Biochemist: The surface this nanobody covers combines a strand, neighboring loops and helices on TFB5, a subunit of the yeast general transcription and DNA repair factor IIH.

The target sequence is: MPRAIKGVLVECDPSIRALIIKIDSDSHDIVIQELDDTHLLIDQKKVDFVKAELNRMLAKNTYNPLDDEEAGS

The starting nanobody is: EVQLVESGGGLVQPGGSLRLSCAASGFPFQFSRMSWVRQAPGKGLEWVATIRTDGSSTDYVDSVKGRFTISRDNAKKSLYLQMNSLRAEDTAVYYCAAALLKLEGDPLSFDYRGQGTLVTVSS

Computed backbone of the complex, before any changes:
Amino acid sequence: MPRAIKGVLVECDPSIRALIIKIDSDSHDIVIQELDDTHLLIDQKKVDFVKAELNRMLAKNTYNPLDDEEAGS
Amino acid sequence: EVQLVESGGGLVQPGGSLRLSCAASGFPFQFSRMSWVRQAPGKGLEWVATIRTDGSSTDYVDSVKGRFTISRDNAKKSLYLQMNSLRAEDTAVYYCAAALLKLEGDPLSFDYRGQGTLVTVSS
Repeated sequence: MPRAIKGVLVECDPSIRALIIKIDSDSHDIVIQELDDTHLLIDQKKVDFVKAELNRMLAKNTYNPLDDEEAGS
Repeated sequence: EVQLVESGGGLVQPGGSLRLSCAASGFPFQFSRMSWVRQAPGKGLEWVATIRTDGSSTDYVDSVKGRFTISRDNAKKSLYLQMNSLRAEDTAVYYCAAALLKLEGDPLSFDYRGQGTLVTVSS
């Protein structure tokens, strides 16, 4: 059975891309494929969740805890 | 609170130039893709130009290529559109728009949009 998850291609800043990957790190149910430094294929059903999480994390503070992010991702 | 405030619109003759500005606050401007969109009288929204977060990549609708230049200043949280060789067809309300994620297939999918500034190109 092929993977039948509907994906949507998203383009974002590399820092935001890294945040999305971090959000996905426990469940591995959001990111379908890492394409390049500014593109991810994510589960279409998770787009609204990802947007809400990003807005929550970034809009509350103008500084970004990504300052201690993993290098070279 | 998120604010996007456009300015620099006005009346100009064909062949003239205008420079639009957008002042942003209340969101992480440096991590947002910024775009200009426009709406001509009686028509729908049209995407005009987009600039990546660091200014490294720009893209334009075909009808403005070579005439319009999008730029940004992350330190000032400002977005700009230099419009040269203006034509009557460029008459529209121009909106500044911001997005953290750009979904392929939806060039008008934005998290925030301003109130717009009117550009009228008329002889």

Structural biologist: The structures and binding effects we discuss are all computed, not measured. Numbering runs sequentially along each chain, without an antibody scheme. Each design is built on and compared with the best so far, the template.

Biochemist: What does Thr53Tyr+Leu100Lys do to the nanobody?

Structural biologist: Predicted binding is weaker. In the template, Thr53 in CDR2 hydrogen-bonds to target Asp13, and Leu100 in CDR3 rests against target Leu58. The variant cannot be placed reliably. A charge beside that leucine may be costly, but either mutation could be responsible.

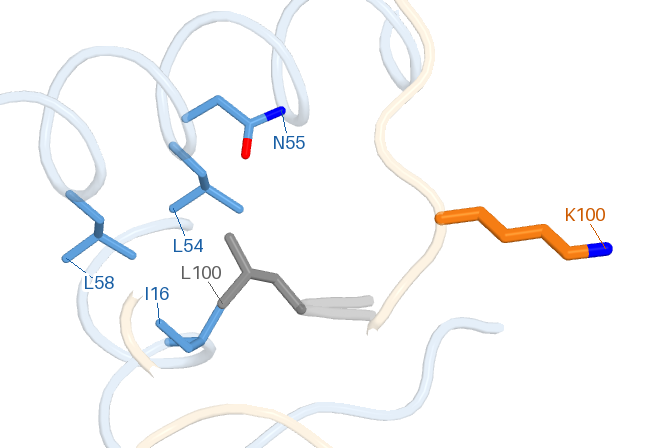
Leu100Lys is overlaid on the template's pose near target Leu54 and Leu58, with the old side chain gray, the new orange and target residues blue. Each close-up shows one of several predicted models, with close polar atoms joined by dashes; a bond that most other predictions lack is treated as absent in the text.

Biochemist: And Phe31Tyr+Arg52Thr?

Structural biologist: Predicted binding is about the same, so the template stays. Tyr31 in CDR1 keeps phenylalanine's contacts with target Ser15 and Ile16 and adds Asp13. Thr52 gives up arginine's contact with target Thr38, which may matter little.

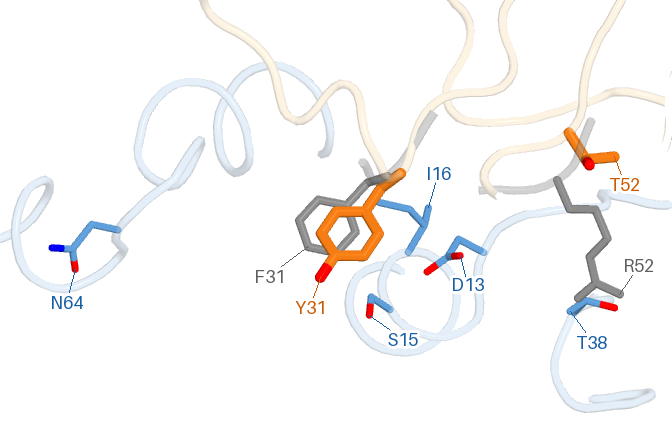
Phe31Tyr+Arg52Thr is shown with target Asp13, Ser15, Ile16 and Thr38.

Biochemist: What about Phe31Tyr+Glu104Pro?

Structural biologist: That weakens predicted binding and leaves the arrangement uncertain. Binder Glu104 makes a backbone hydrogen bond with Leu9 in the target's strand. Proline lacks an amide hydrogen and restricts the backbone, making it the likelier culprit.

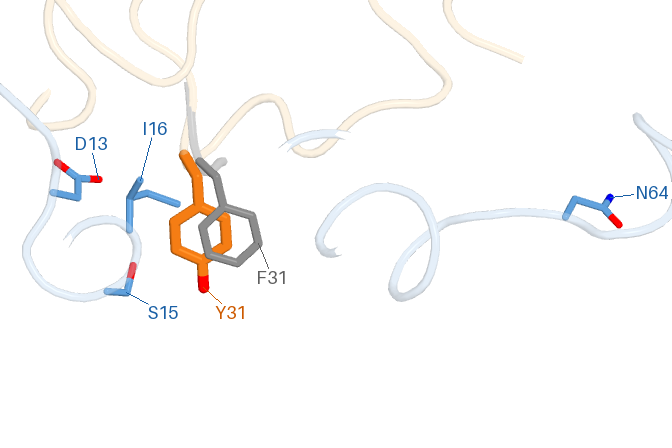
Phe31Tyr appears beside target Asp13, Ser15 and Ile16.

Biochemist: How does Pro28Arg+Leu101Val fare?

Structural biologist: Predicted binding hardly moves. Arg28 touches target Leu58, as proline does. Val101 keeps target Cys12 and trades Leu54 for Val10, so a smaller hydrophobic side chain seems acceptable.

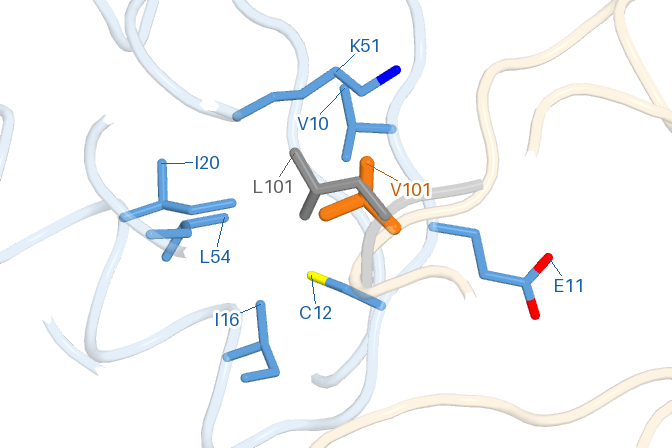
Leu101Val is shown among target Val10, Cys12 and Leu54.

Biochemist: And Arg52His+Glu104Leu?

Structural biologist: There is no clear change in predicted binding. His52 leaves target Thr38 and only grazes Glu11. Leu104 retains the backbone bond to target Leu9 and lies against Glu11, removing a close pairing of negative charges, yet the design gains nothing overall.

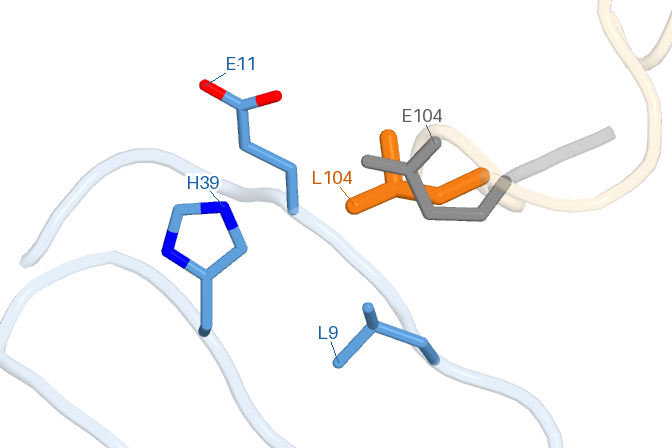
Glu104Leu appears with target Leu9 and Glu11.

Biochemist: What happens with Arg33Lys+Leu101Glu?

Structural biologist: Binding is predicted to be weaker, with no dependable structure. The template's Arg33 forms a salt bridge with target Glu11, while its Leu101 nestles against target Cys12 and Leu54. Lysine preserves the charge, so I suspect the carboxylate in a hydrophobic site.

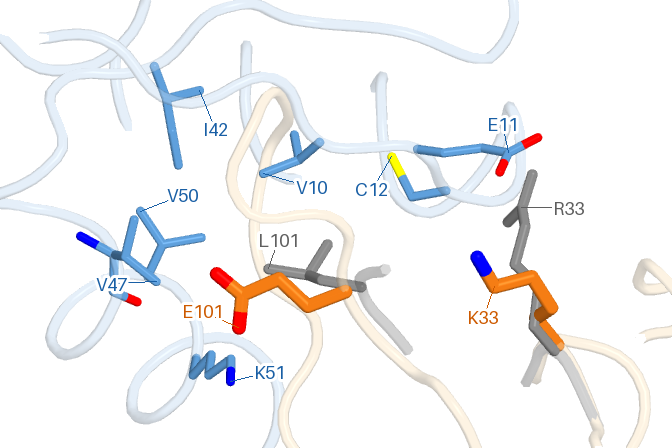
Arg33Lys+Leu101Glu is overlaid on the template's pose near target Val10, Glu11 and Cys12.

Biochemist: And Thr53His+Leu101Thr?

Structural biologist: Predicted binding weakens, and the new contacts are unresolved. His53 may forfeit threonine's hydrogen bond to target Asp13. Thr101 resembles the tolerated valine in shape, so its polarity could also hurt.

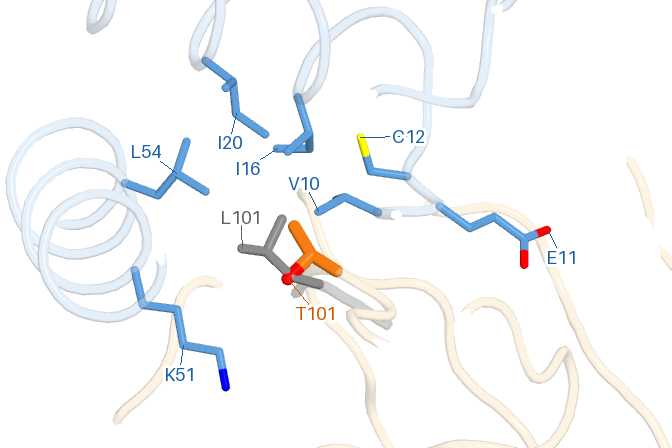
Leu101Thr is drawn with target Val10, Cys12 and Leu54.

Biochemist: What comes of Thr53Arg+Glu104Met?

Structural biologist: It matches the template in predicted binding. Arg53 replaces the hydrogen bond to target Asp13 with a salt bridge and hydrogen-bonds to Ser15, while Met104 keeps the backbone bond to target Leu9. Binder Arg52 also pairs with target Asp13, but binder Phe31 loses target Ile16, perhaps offsetting the gains.

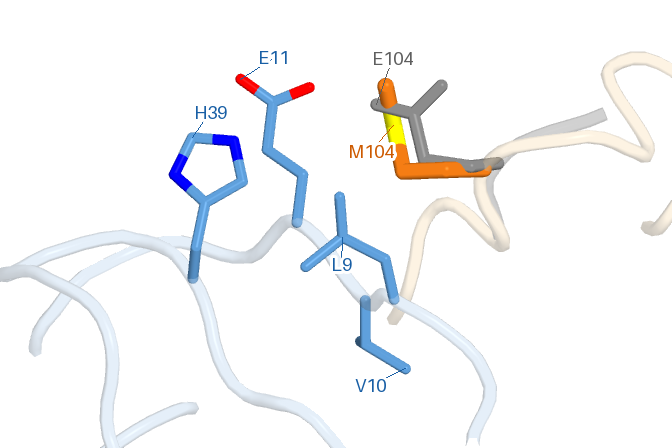
Glu104Met is shown beside target Leu9 and Glu11.

Biochemist: How about Phe31Val+Leu103Phe?

Structural biologist: Predicted binding stays level. Phe103 extends leucine's contact with target Val47 to Val8, Val10 and Lys51. Val31 holds target Ile16 but loses Ser15, so the two changes might cancel.

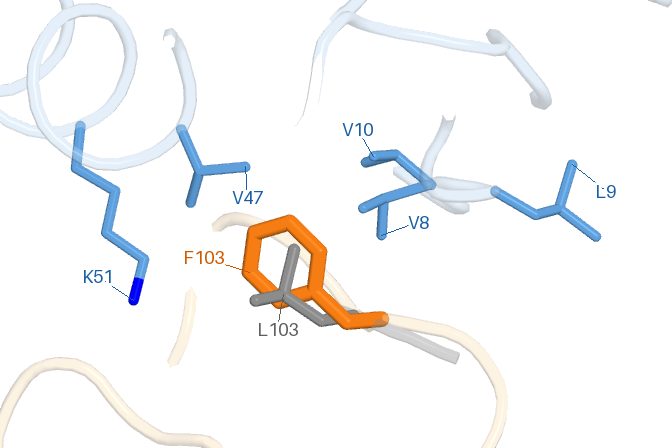
Leu103Phe appears among target Val8, Val10, Val47 and Lys51.

Biochemist: And Thr53Lys+Leu100His?

Structural biologist: Weaker binding is predicted, without a trustworthy placement. The template's contacts with target Asp13 and Leu58 are both at stake. Since binder position 53 can accept arginine, the more polar replacement for Leu100 is the stronger suspect.

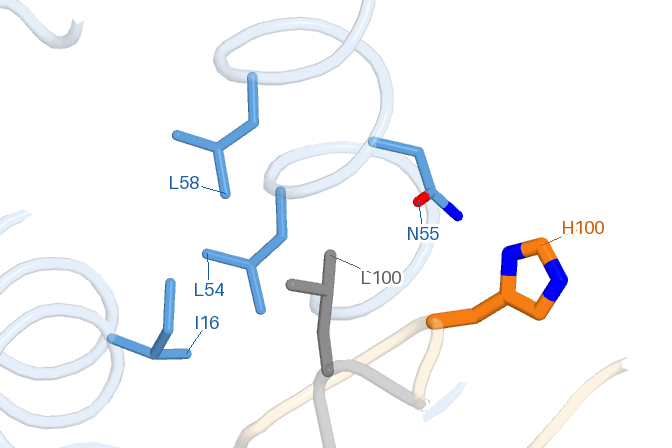
Leu100His is overlaid on the template's pose near target Ile16, Leu54 and Leu58.

Biochemist: What does Gln30Glu+Phe31Tyr do?

Structural biologist: It leaves predicted binding essentially unchanged. Neither residue at binder position 30 engages the target steadily. Tyr31 keeps target Ser15 and Ile16 and reaches Leu58, with no evident benefit.

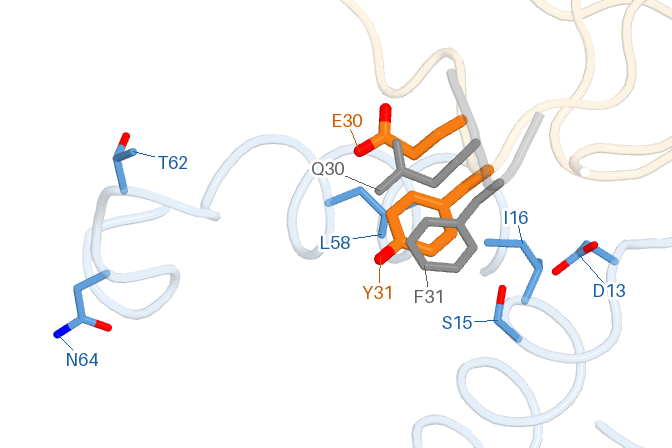
Gln30Glu+Phe31Tyr is drawn with target Ser15, Ile16 and Leu58.

Biochemist: And Arg33Lys+Glu104Leu?

Structural biologist: Predicted binding is stronger, and this becomes the template. Lys33 keeps the salt bridge to target Glu11, though it loses Cys12. Leu104 preserves the backbone bond to target Leu9 and replaces a like charge near Glu11 with packing. That may help, but Glu104Leu brings no gain alongside Arg52His, so the credit belongs to the pair.

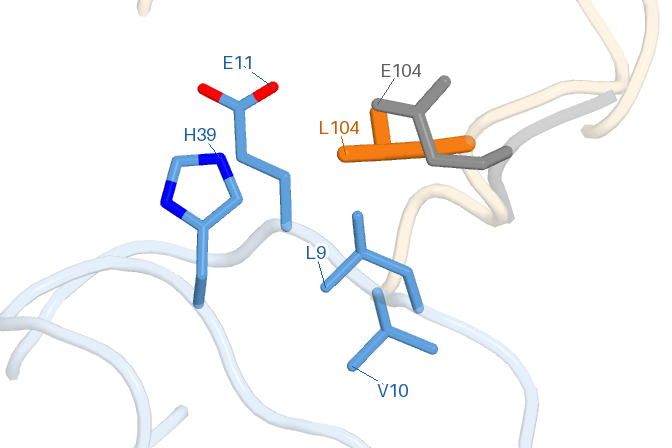
Glu104Leu is shown with target Leu9, Val10 and Glu11.

Biochemist: What about Phe31Leu+Lys33Tyr?

Structural biologist: This strengthens predicted binding, and both mutations carry forward. Leu31 retains target Asp13 and Ile16 while releasing Ser15. Tyr33 exchanges the salt bridge with target Glu11 for a hydrogen bond and also meets Cys12, and binder Leu101 shifts from target Lys51 to Leu54. A better fit may outweigh the lost charge pair.

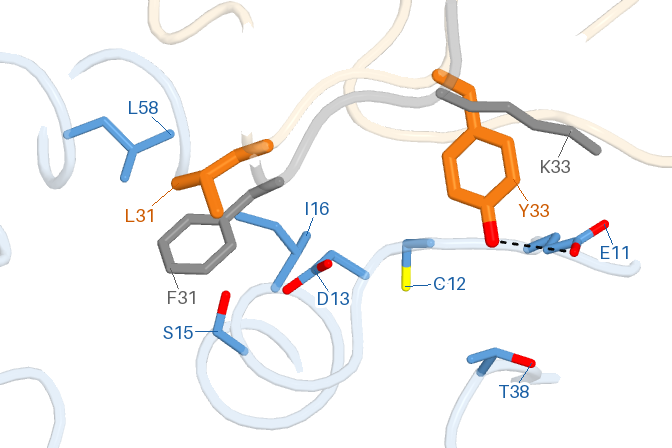
Phe31Leu+Lys33Tyr appears with target Glu11, Cys12, Asp13 and Ile16.

Biochemist: And Tyr33Met+Tyr112Asn?

Structural biologist: Predicted binding is comparable. Met33 touches target Glu11 without the hydrogen bond, and Asn112 loses tyrosine's faint contact with target Asn55. A new salt bridge from binder Arg52 to target Glu11 may compensate.

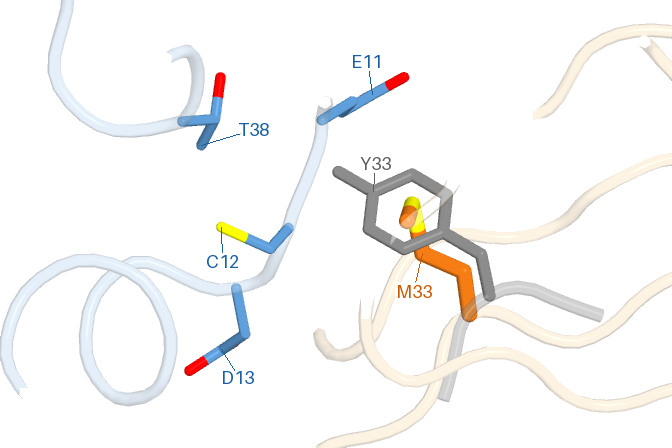
Tyr33Met is drawn beside target Glu11 and Cys12.

Biochemist: How does Leu31Trp+Asp111Ser compare?

Structural biologist: Its predicted binding is weaker. Trp31 keeps target Asp13 and Ile16 and adds Ser15, while Ser111 loses only a glancing contact with target Lys51. The contacts do not explain the decline.

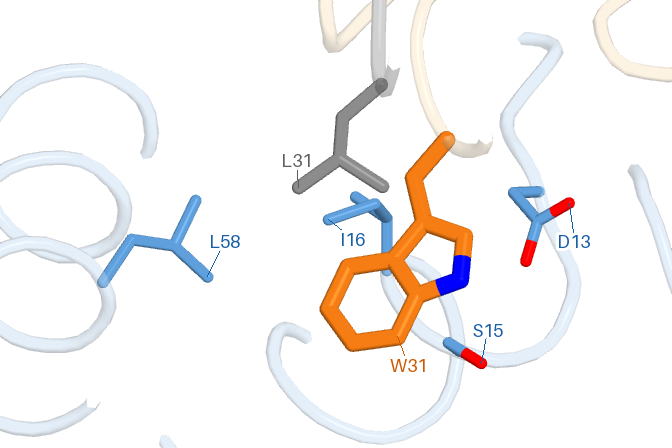
Leu31Trp is shown near target Asp13, Ser15 and Ile16.

Biochemist: And Tyr33Arg+Leu100Gly?

Structural biologist: Predicted binding is far weaker, and no reliable complex emerges. The template's Leu100 lies against target Ile16 and Leu58, and glycine has no side chain to fill that space. Arg33 is accommodated in the starting nanobody, which points toward glycine, although losing tyrosine may contribute.

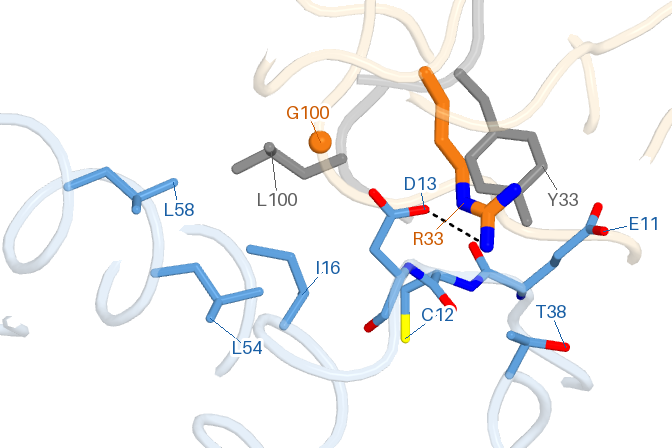
Tyr33Arg+Leu100Gly appears with target Glu11, Ile16 and Leu58.

Biochemist: What happens with Lys102Asn+Leu104Lys?

Structural biologist: Little changes in predicted binding. Both positions keep their backbone bonds, Asn102 to target Glu11 and Lys104 to target Leu9. They add a hydrogen bond and a salt bridge, respectively, to that glutamate, while binder Leu103 loses target Val47. Backbone pairing seems to matter more than these side chains.

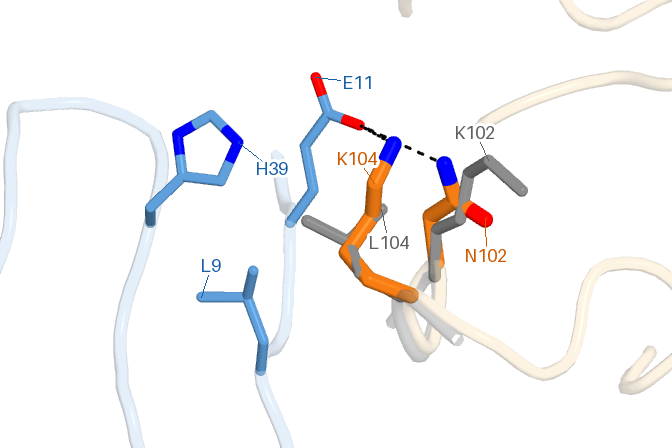
Lys102Asn+Leu104Lys is drawn with target Leu9 and Glu11.

Biochemist: And Ser32Tyr+Leu104Glu?

Structural biologist: Stronger binding is predicted, making this the template. Tyr32 brushes target Asn55 and Leu58, where serine has no steady contact, and binder Leu100 gains target Leu54. Glu104 keeps the backbone bond to target Leu9 but stops packing against Glu11. Closer packing along the helix could explain the gain, though neither mutation is isolated.

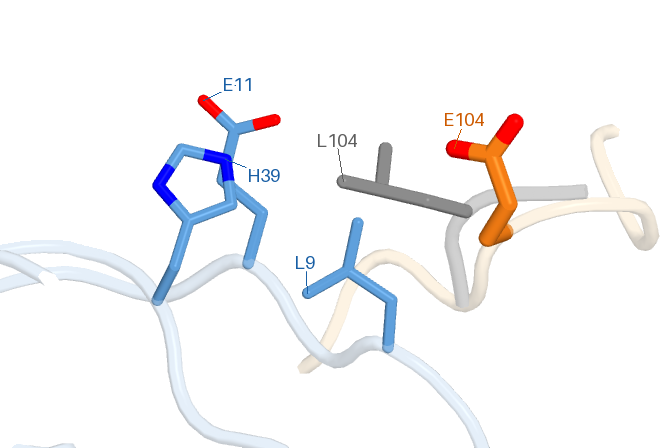
Leu104Glu is shown beside target Leu9 and Glu11.

Biochemist: Which design is best overall?

Structural biologist: That one, with far stronger predicted binding than the start and a moderately confident interface. It carries Phe31Leu+Ser32Tyr+Arg33Tyr, with position 104 back at glutamate.

Its sequence is: EVQLVESGGGLVQPGGSLRLSCAASGFPFQLYYMSWVRQAPGKGLEWVATIRTDGSSTDYVDSVKGRFTISRDNAKKSLYLQMNSLRAEDTAVYYCAAALLKLEGDPLSFDYRGQGTLVTVSS

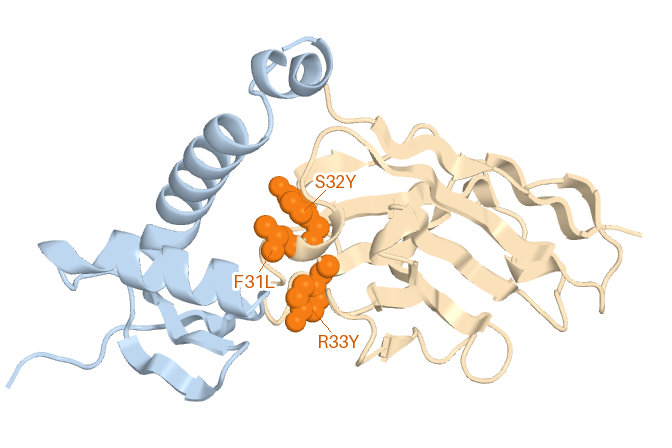
The final complex shows the target in pale blue and the binder in pale orange, with side chains that differ from the start as orange spheres.

Biochemist: So what does this target want from a binder?

Structural biologist: The predictions favor a CDR3 that pairs its backbone at positions 102 and 104 with target Glu11 and Leu9, and sets hydrophobic side chains at 100, 101 and 103 against target Val10, Cys12, Ile16, Val47, Leu54 and Leu58. In CDR1 they favor the combination of Leu31 on target Ile16, Tyr32 near the helix and Tyr33 hydrogen-bonded to target Glu11. Binder position 53 suits a polar partner for target Asp13, such as threonine or arginine.

They disfavor designs with charged or polar residues at binder positions 100 and 101, glycine at 100 or proline at 104, and also Leu31Trp+Asp111Ser. Because the mutations come in pairs, each single-position preference is an inference, but the pattern favors preserving the backbone pairing and hydrophobic center while adjusting CDR1 around them.